Biochemist: The target is a DUF4240 domain-containing protein from Neisseria: MNLRFAKMAQWYCEVLLLDDMSAIYILGGYMKILEEDWQCAVEFIYRILKCELADVWPHDILIKSNEYSYDGIEGYCKELANHNPINDTPLVWISPDITLTEKGKEFFSKYLIPGEQNTSQVDVNFYFIEKLKKIFDDYELSWDEQSVKFPINNQQS

The starting minibinder is: MTKEQVKAVSQKHYKKFEKLVEEVDNPEAKKLIEKLLEEMPDDFEEFEKYSEKFKEILGDMIFENARLRVKFGEIEFILDLLS

The two are predicted to dock like this:
Amino acid sequence: MNLRFAKMAQWYCEVLLLDDMSAIYILGGYMKILEEDWQCAVEFIYRILKCELADVWPHDILIKSNEYSYDGIEGYCKELANHNPINDTPLVWISPDITLTEKGKEFFSKYLIPGEQNTSQVDVNFYFIEKLKKIFDDYELSWDEQSVKFPINNQQS
Amino acid sequence: MTKEQVKAVSQKHYKKFEKLVEEVDNPEAKKLIEKLLEEMPDDFEEFEKYSEKFKEILGDMIFENARLRVKFGEIEFILDLLS
């Protein structure tokens, strides 16, 4: 995990310890959002959901039953990858909240202090990052910046 | 933003502020937020106006309360993406 993304990932985890947040806020600490940030955000959100560290609220949004529902965690993350959050506010990024599970709260609070820092000023706890990557490995969702599960679909130029 | 996007964001943020006001133990702020939740707009310009109004009402509490800062930060971030 490169330093830029490690800072973003830790920042978002520290924010989530304070309260539930929309998916789009994972990008909220950057002065300038790059396309690679969108790609990494989708991959990170997918992993924290699948590894049971976080959930999507309201719970029924992952059941395809209304116009704001998505087809499971995979369907939700596919929509995140299909709707560009840079200079825009797509519903899939802003309507649902990401909320920590009890497992997520217990794990993040063990290593992180709840708070809001500037992302550029985040002092990365590499021990936390390595422990988080180990959880991903155990779920067969190892962090891989070269082989993404949800390629962003950026048709805008 | 569409009308649906504005409504979804507005309802989410006001619900989060309602929860926070209970934590801050300020009856006047609580009463004002309840009034604003009854008047919640469904257009972008009104949503932005409500966001600024929440900032004014809560004043220094936003500065000193990390949970409130984070919620307000989310609102400002979304609005900045549209500007």

Structural biologist: Nothing here is measured in a lab; both structures and outcomes are computed predictions.

Biochemist: What do the binder edits Val9→Ile and Phe77→Tyr do?

Structural biologist: Val9 rests against target Ile94, while Phe77 nestles among target Ile24, Tyr25, Leu27, Gly28 and Ile33. The pair is predicted to be very harmful, leaving no reliable pose. That greasy patch may dislike a hydroxyl, though Ile9 could also contribute.

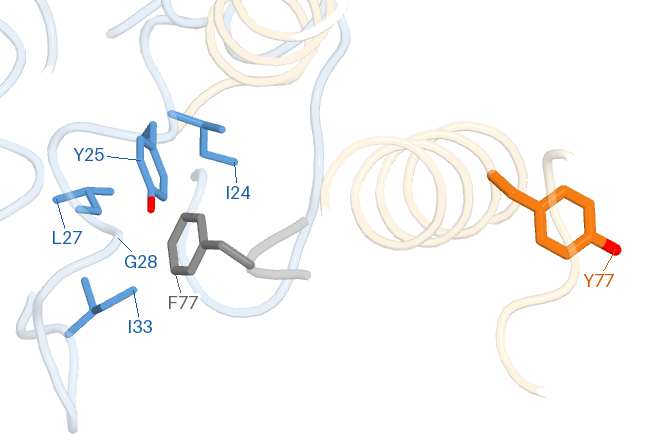
Phe77→Tyr is overlaid on the starting pose, with the old side chain gray, the new one orange, and target Ile24, Tyr25, Leu27, Gly28 and Ile33 blue. Only one of the repeated predictions is pictured each time, with dashes for its possible hydrogen bonds; the text goes by what most predictions agree on, which may be fewer bonds.

Biochemist: And Ala8→Glu with Ile78→Tyr?

Structural biologist: Ala8 grazes target Leu91 and Ser95, and Ile78 meets target Ile24. This mutant is predicted to be severely harmful. No convincing complex forms, perhaps because one or both larger side chains lack room.

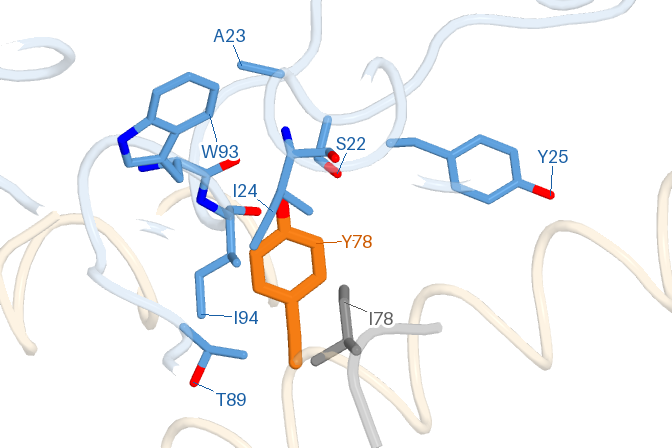
Ile78→Tyr is overlaid on the starting pose near target Ile24, Thr89 and Ile94.

Biochemist: What about Ala8→Gly and Lys16→Leu?

Structural biologist: Ala8 has only those glancing contacts, but Lys16 forms a salt bridge with target Asp97. Together the edits are predicted to be very harmful, with no dependable placement. Leucine cannot keep the charge pair, and glycine may loosen the first helix.

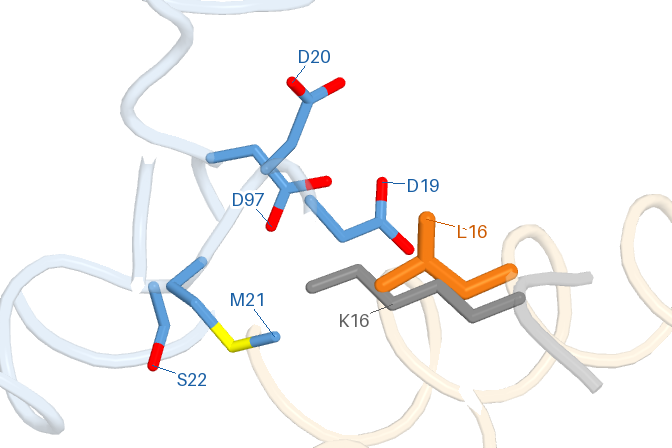
Lys16→Leu is overlaid on the starting pose near target Asp20 and Asp97.

Biochemist: How do Gln5→Glu and Lys71→Val fare?

Structural biologist: Gln5 hydrogen-bonds to the backbone of target Thr89, and Lys71 makes a salt bridge with target Asp19. The combination is predicted to be helpful and replaces the starting design as the baseline. Glu5 lies against target Leu91, Val71 skims target Asp19 and Met21, and binder Leu81 gains target Asn87, while binder Val70 loses target Glu116. The new packing may outweigh the lost bridge, but neither edit can be credited alone.

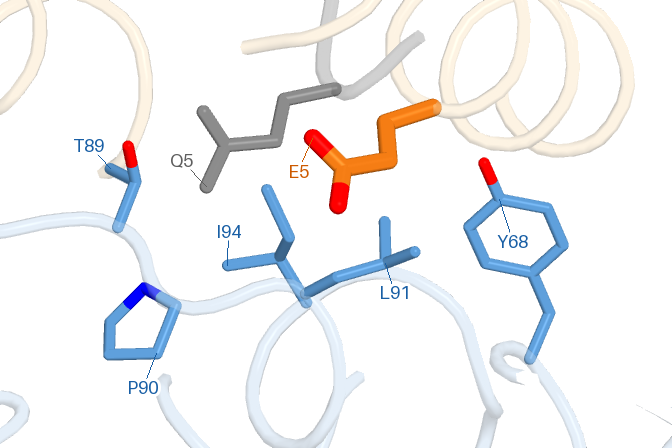
Gln5→Glu appears with target Tyr68, Thr89 and Leu91.

Biochemist: What happens with His13→Glu and Val70→Ala?

Structural biologist: His13 has no lasting target contact, whereas Val70 sits against target Val15, Leu18 and Met21. The mutant is predicted to be very harmful and cannot be placed reliably. Glu13 might be repelled by nearby target aspartates, although its effect is not separated from Ala70's.

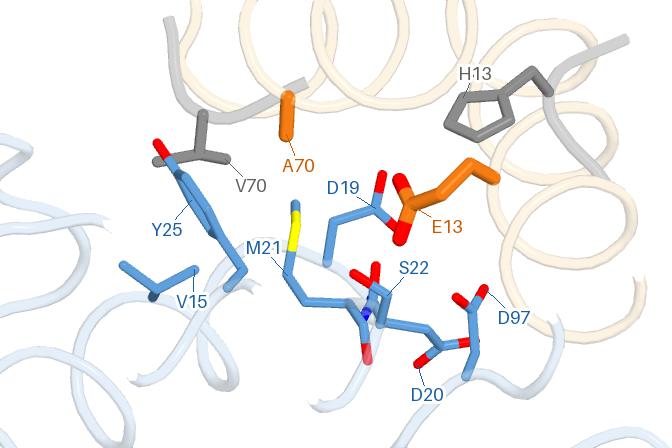
His13→Glu and Val70→Ala are overlaid on the baseline pose near target Val15, Asp20, Met21 and Asp97.

Biochemist: And Val70→Phe with Phe77→Tyr?

Structural biologist: Both old residues cover nonpolar target surface, around Leu18 and Ile24 respectively. These edits are predicted to be severely harmful, and the pose becomes uncertain. A ring at binder position 70 may crowd the interface, and the Tyr77 hydroxyl is again a suspect.

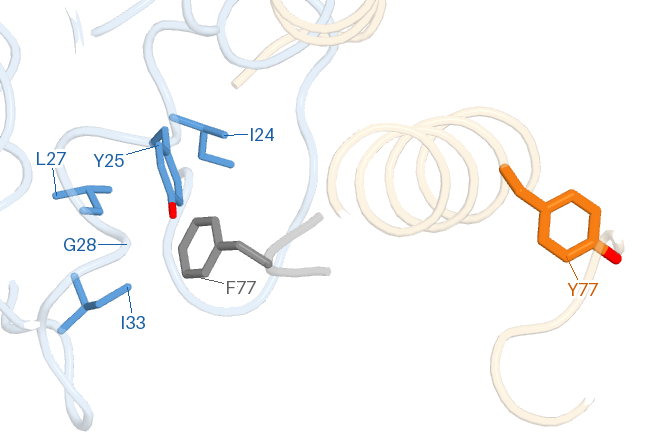
Phe77→Tyr is overlaid on the baseline pose among target Ile24, Tyr25 and Ile33.

Biochemist: What of Glu74→Val and Leu82→Tyr?

Structural biologist: Glu74 hydrogen-bonds to the side chain and backbone of target Ser22 and lies against target Met21 and Tyr25. Leu82 touches target Thr89. The pair is predicted to be very harmful, with no trustworthy pose. Valine's inability to make those bonds is a plausible cause, as is tyrosine's bulk.

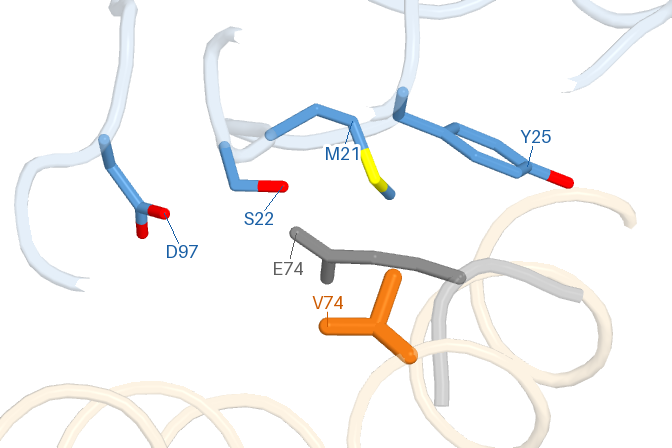
Glu74→Val is overlaid on the baseline pose beside target Met21, Ser22 and Tyr25.

Biochemist: How about Leu20→Ala with Met40→Glu?

Structural biologist: Neither Leu20, in the first helix, nor Met40, in a loop, steadily touches the target. The mutant is predicted to be helpful and becomes the baseline. The new residues also lack steady contacts, but hydrogen bonds appear from binder Glu5 to target Tyr68, and from binder Lys12 and Arg69 to the backbones of target Ser95 and Gly115, respectively. The effect seems indirect, perhaps through how the helices settle.

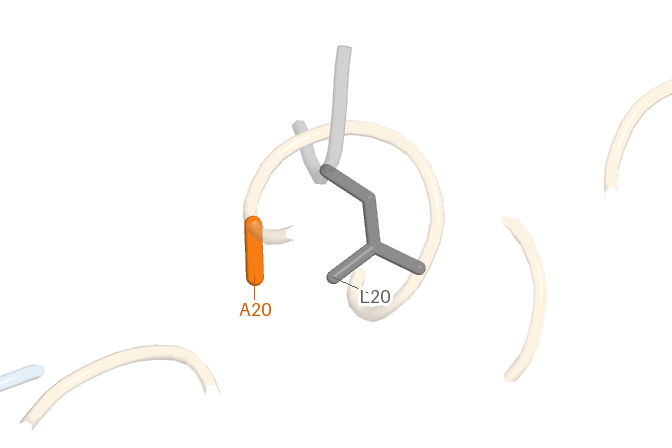
Leu20→Ala is shown with no target residue close enough to draw.

Biochemist: What do Glu5→Leu and Leu82→Ile do?

Structural biologist: Glu5 contacts target Tyr68 and Leu91, and Leu82 leans on target Thr89. These edits are predicted to be harmful, so the baseline stays. Leu5 meets target Leu91 and Ile94 but loses the hydrogen bond to Tyr68, while Ile82 scarcely reaches Thr89. Either loss could matter.

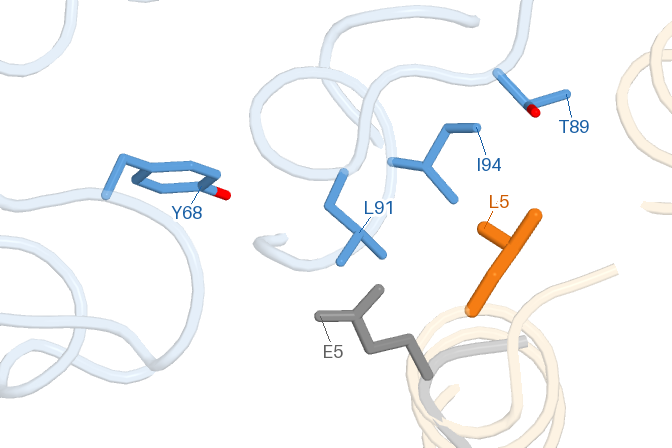
Glu5→Leu appears with target Tyr68, Leu91 and Ile94.

Biochemist: And Phe77→Tyr with Ile78→Val?

Structural biologist: Phe77 occupies its nonpolar patch, while Ile78 now only brushes target Ser22, Ile24 and Thr89. This mutant is predicted to be very harmful. The binder docks differently, with Tyr77 against target Leu91, Ile94 and Ser95, and Val78 without a steady partner. Tyr77 has now fared badly beside three different edits, suggesting that the original patch prefers phenylalanine.

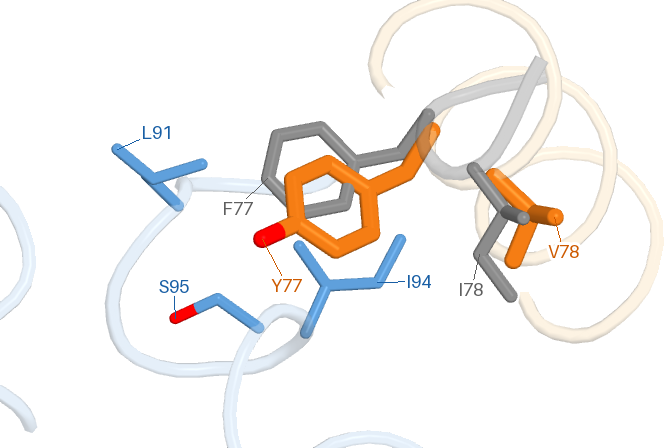
Phe77→Tyr and Ile78→Val appear with target Leu91, Ile94 and Ser95, with the old binder overlaid on the new pose.

Biochemist: What about Met61→Glu and Val70→Ala?

Structural biologist: Met61, in the fourth helix, has no stable target contact, and Val70 still meets target Val15, Leu18 and Met21. Predicted to be helpful, both edits join the baseline. Glu61 finds no steady partner, and Ala70 lightly touches those three residues plus target Tyr25. The contacts do not explain the gain, but alanine is evidently acceptable here, which casts more suspicion on the earlier His13→Glu.

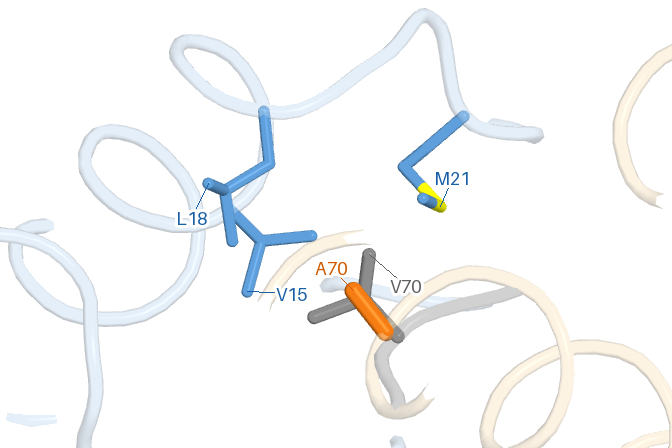
Val70→Ala appears with target Val15, Leu18 and Met21.

Biochemist: What happens with Ala20→Leu and Ala70→Val?

Structural biologist: Ala20 has no regular target partner, and Ala70 has just those light contacts. Restoring both original residues is predicted to be very harmful. Val70 regains its packing and Leu20 stays off the interface. Binder Lys19 gains a salt bridge to target Asp19, but binder Lys12 loses its hold on target Ser95. Small residues at one or both positions may let the helices seat better.

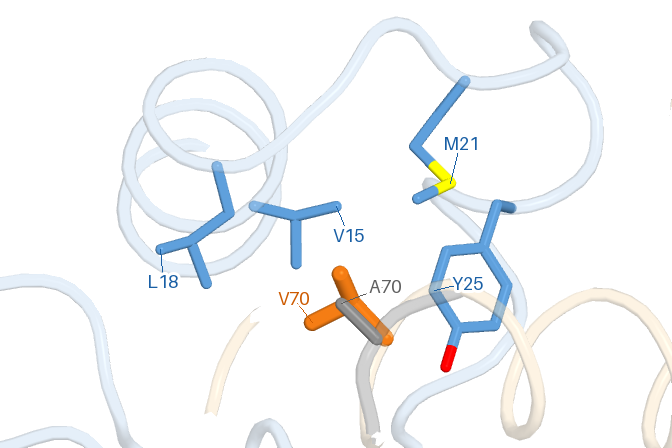
Ala70→Val appears with target Val15, Leu18, Met21 and Tyr25.

Biochemist: How do Lys12→Tyr and Glu74→Lys fare?

Structural biologist: Lys12 pairs with target Asp97 and hydrogen-bonds to the backbones of target Ile94 and Ser95, while Glu74 bonds to target Ser22. The mutant is predicted to be severely harmful, with no credible pose. Although Glu74 lies near the like-charged target Asp97, any benefit from reversing its charge is probably outweighed by disrupting these polar networks.

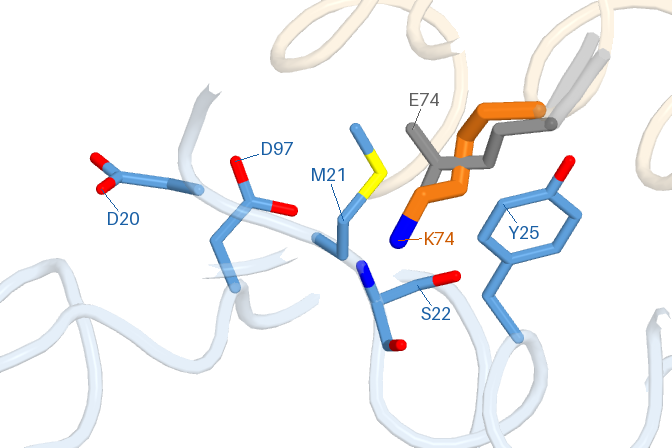
Glu74→Lys is overlaid on the baseline pose near target Ser22, Tyr25 and Asp97.

Biochemist: And Ala20→Asn with Val71→Lys?

Structural biologist: Ala20 sits off the interface, and Val71 rests on target Asp19. Together these are predicted to be very harmful. Asn20 grazes Asp19, while Lys71 contacts target Asp19 and Met21 and bonds to the backbone of target Asp20. Binder Lys16 loses its own bond to that backbone, so the lysines may compete, although other contacts also shift.

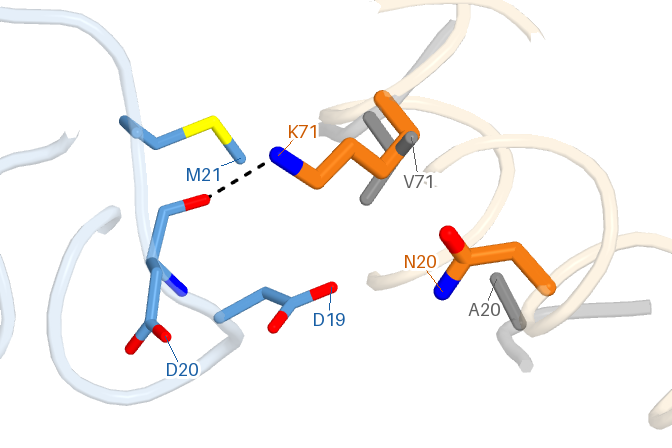
Ala20→Asn and Val71→Lys appear with target Asp19, Asp20 and Met21.

Biochemist: What of Glu5→Ser and Arg67→Gln?

Structural biologist: Glu5 bonds to target Tyr68 and touches target Leu91, and Arg67 now forms a salt bridge with target Asp19. The pair is predicted to be very harmful. Ser5 hardly reaches Leu91, and Gln67 makes only a hydrogen bond to Asp19. New salt bridges from binder Lys19 and Arg69 apparently cannot make up for the lost reach and charge.

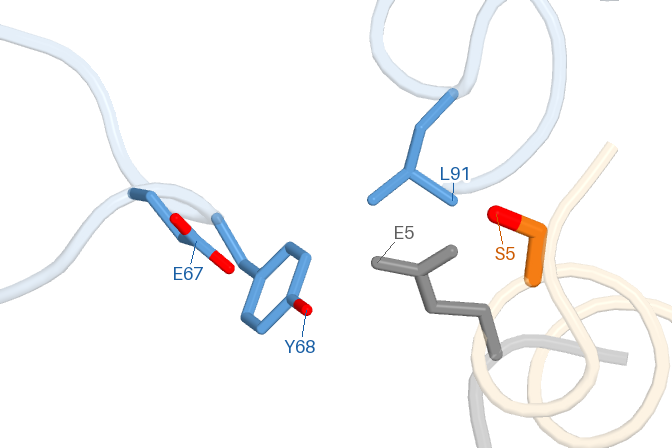
Glu5→Ser appears with target Glu67, Tyr68 and Leu91.

Biochemist: How about Lys16→Arg with Ala70→Glu?

Structural biologist: Lys16 links target Asp97 and the backbone of target Asp20, while Ala70 faces the target's nonpolar surface around Leu18. These edits are predicted to be severely harmful, and no reliable complex emerges. Burying glutamate there is probably costly, and arginine may not fit where lysine does.

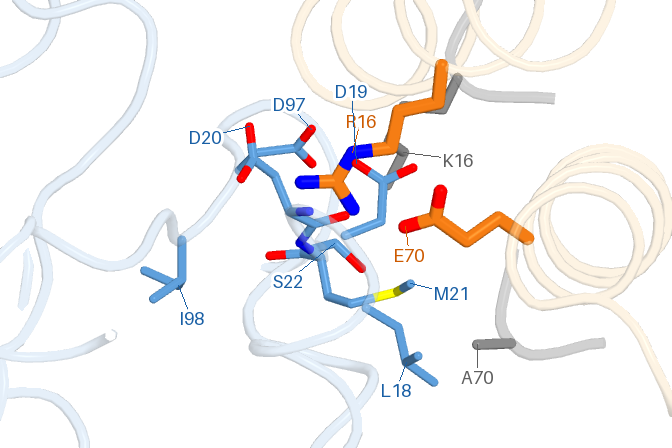
Lys16→Arg and Ala70→Glu are overlaid on the baseline pose near target Leu18, Asp20, Met21 and Asp97.

Biochemist: And Lys12→Tyr with Leu81→Phe?

Structural biologist: Lys12 engages target Ile94, Ser95 and Asp97, and Leu81 fits against target Ile24, Asn87 and Thr89. This mutant is predicted to be very harmful, leaving the pose unresolved. Both Tyr12 mutants behave this way, hinting that the lysine matters, though neither isolates it.

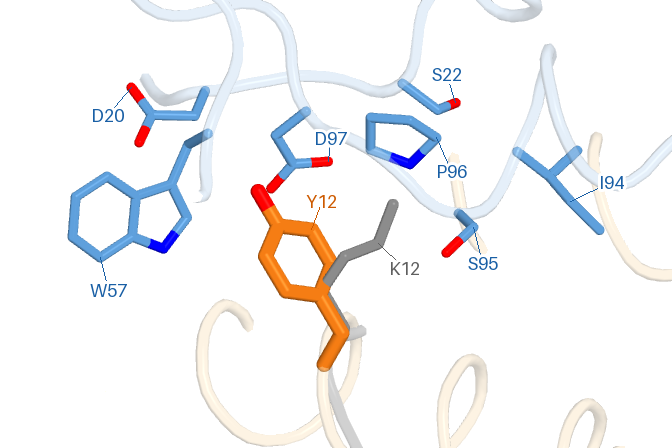
Lys12→Tyr is overlaid on the baseline pose near target Ile94, Ser95 and Asp97.

Biochemist: Which design comes out best?

Structural biologist: The one carrying Gln5→Glu, Leu20→Ala, Met40→Glu, Met61→Glu, Val70→Ala and Lys71→Val. It is predicted to be far better than the start, with a confidently modelled interface.

Its sequence is: MTKEEVKAVSQKHYKKFEKAVEEVDNPEAKKLIEKLLEEEPDDFEEFEKYSEKFKEILGDEIFENARLRAVFGEIEFILDLLS

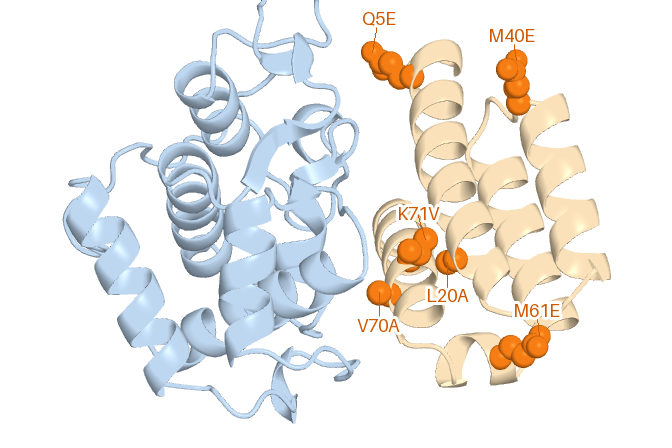
The final complex shows the target in pale blue and the binder in pale orange, with side chains that differ from the start as orange spheres.

Biochemist: So what does this target want from a binder?

Structural biologist: The predictions favor an interface carried by the binder's first and fifth helices. On the first, they favor Glu5 reaching target Tyr68, Val9 against target Ile94, and Lys12 and Lys16 pairing with target Asp97 and nearby backbone. On the fifth, they favor Arg67 beside target Asp19, Glu74 bonding to target Ser22, and nonpolar Phe77, Ile78, Leu81 and Leu82 covering the surface around target Ile24, Thr89 and Ile94. Compact residues suit the binder elsewhere, with alanine at 20 and 70 and valine at 71.

Because the edits come in pairs, individual preferences remain inferences. Still, the predictions argue against giving the binder tyrosine at 12 or 77, bulk or charge at 70, or an acid at 8 or 13, and against surrendering the hydrogen bonds of Glu5 and Glu74.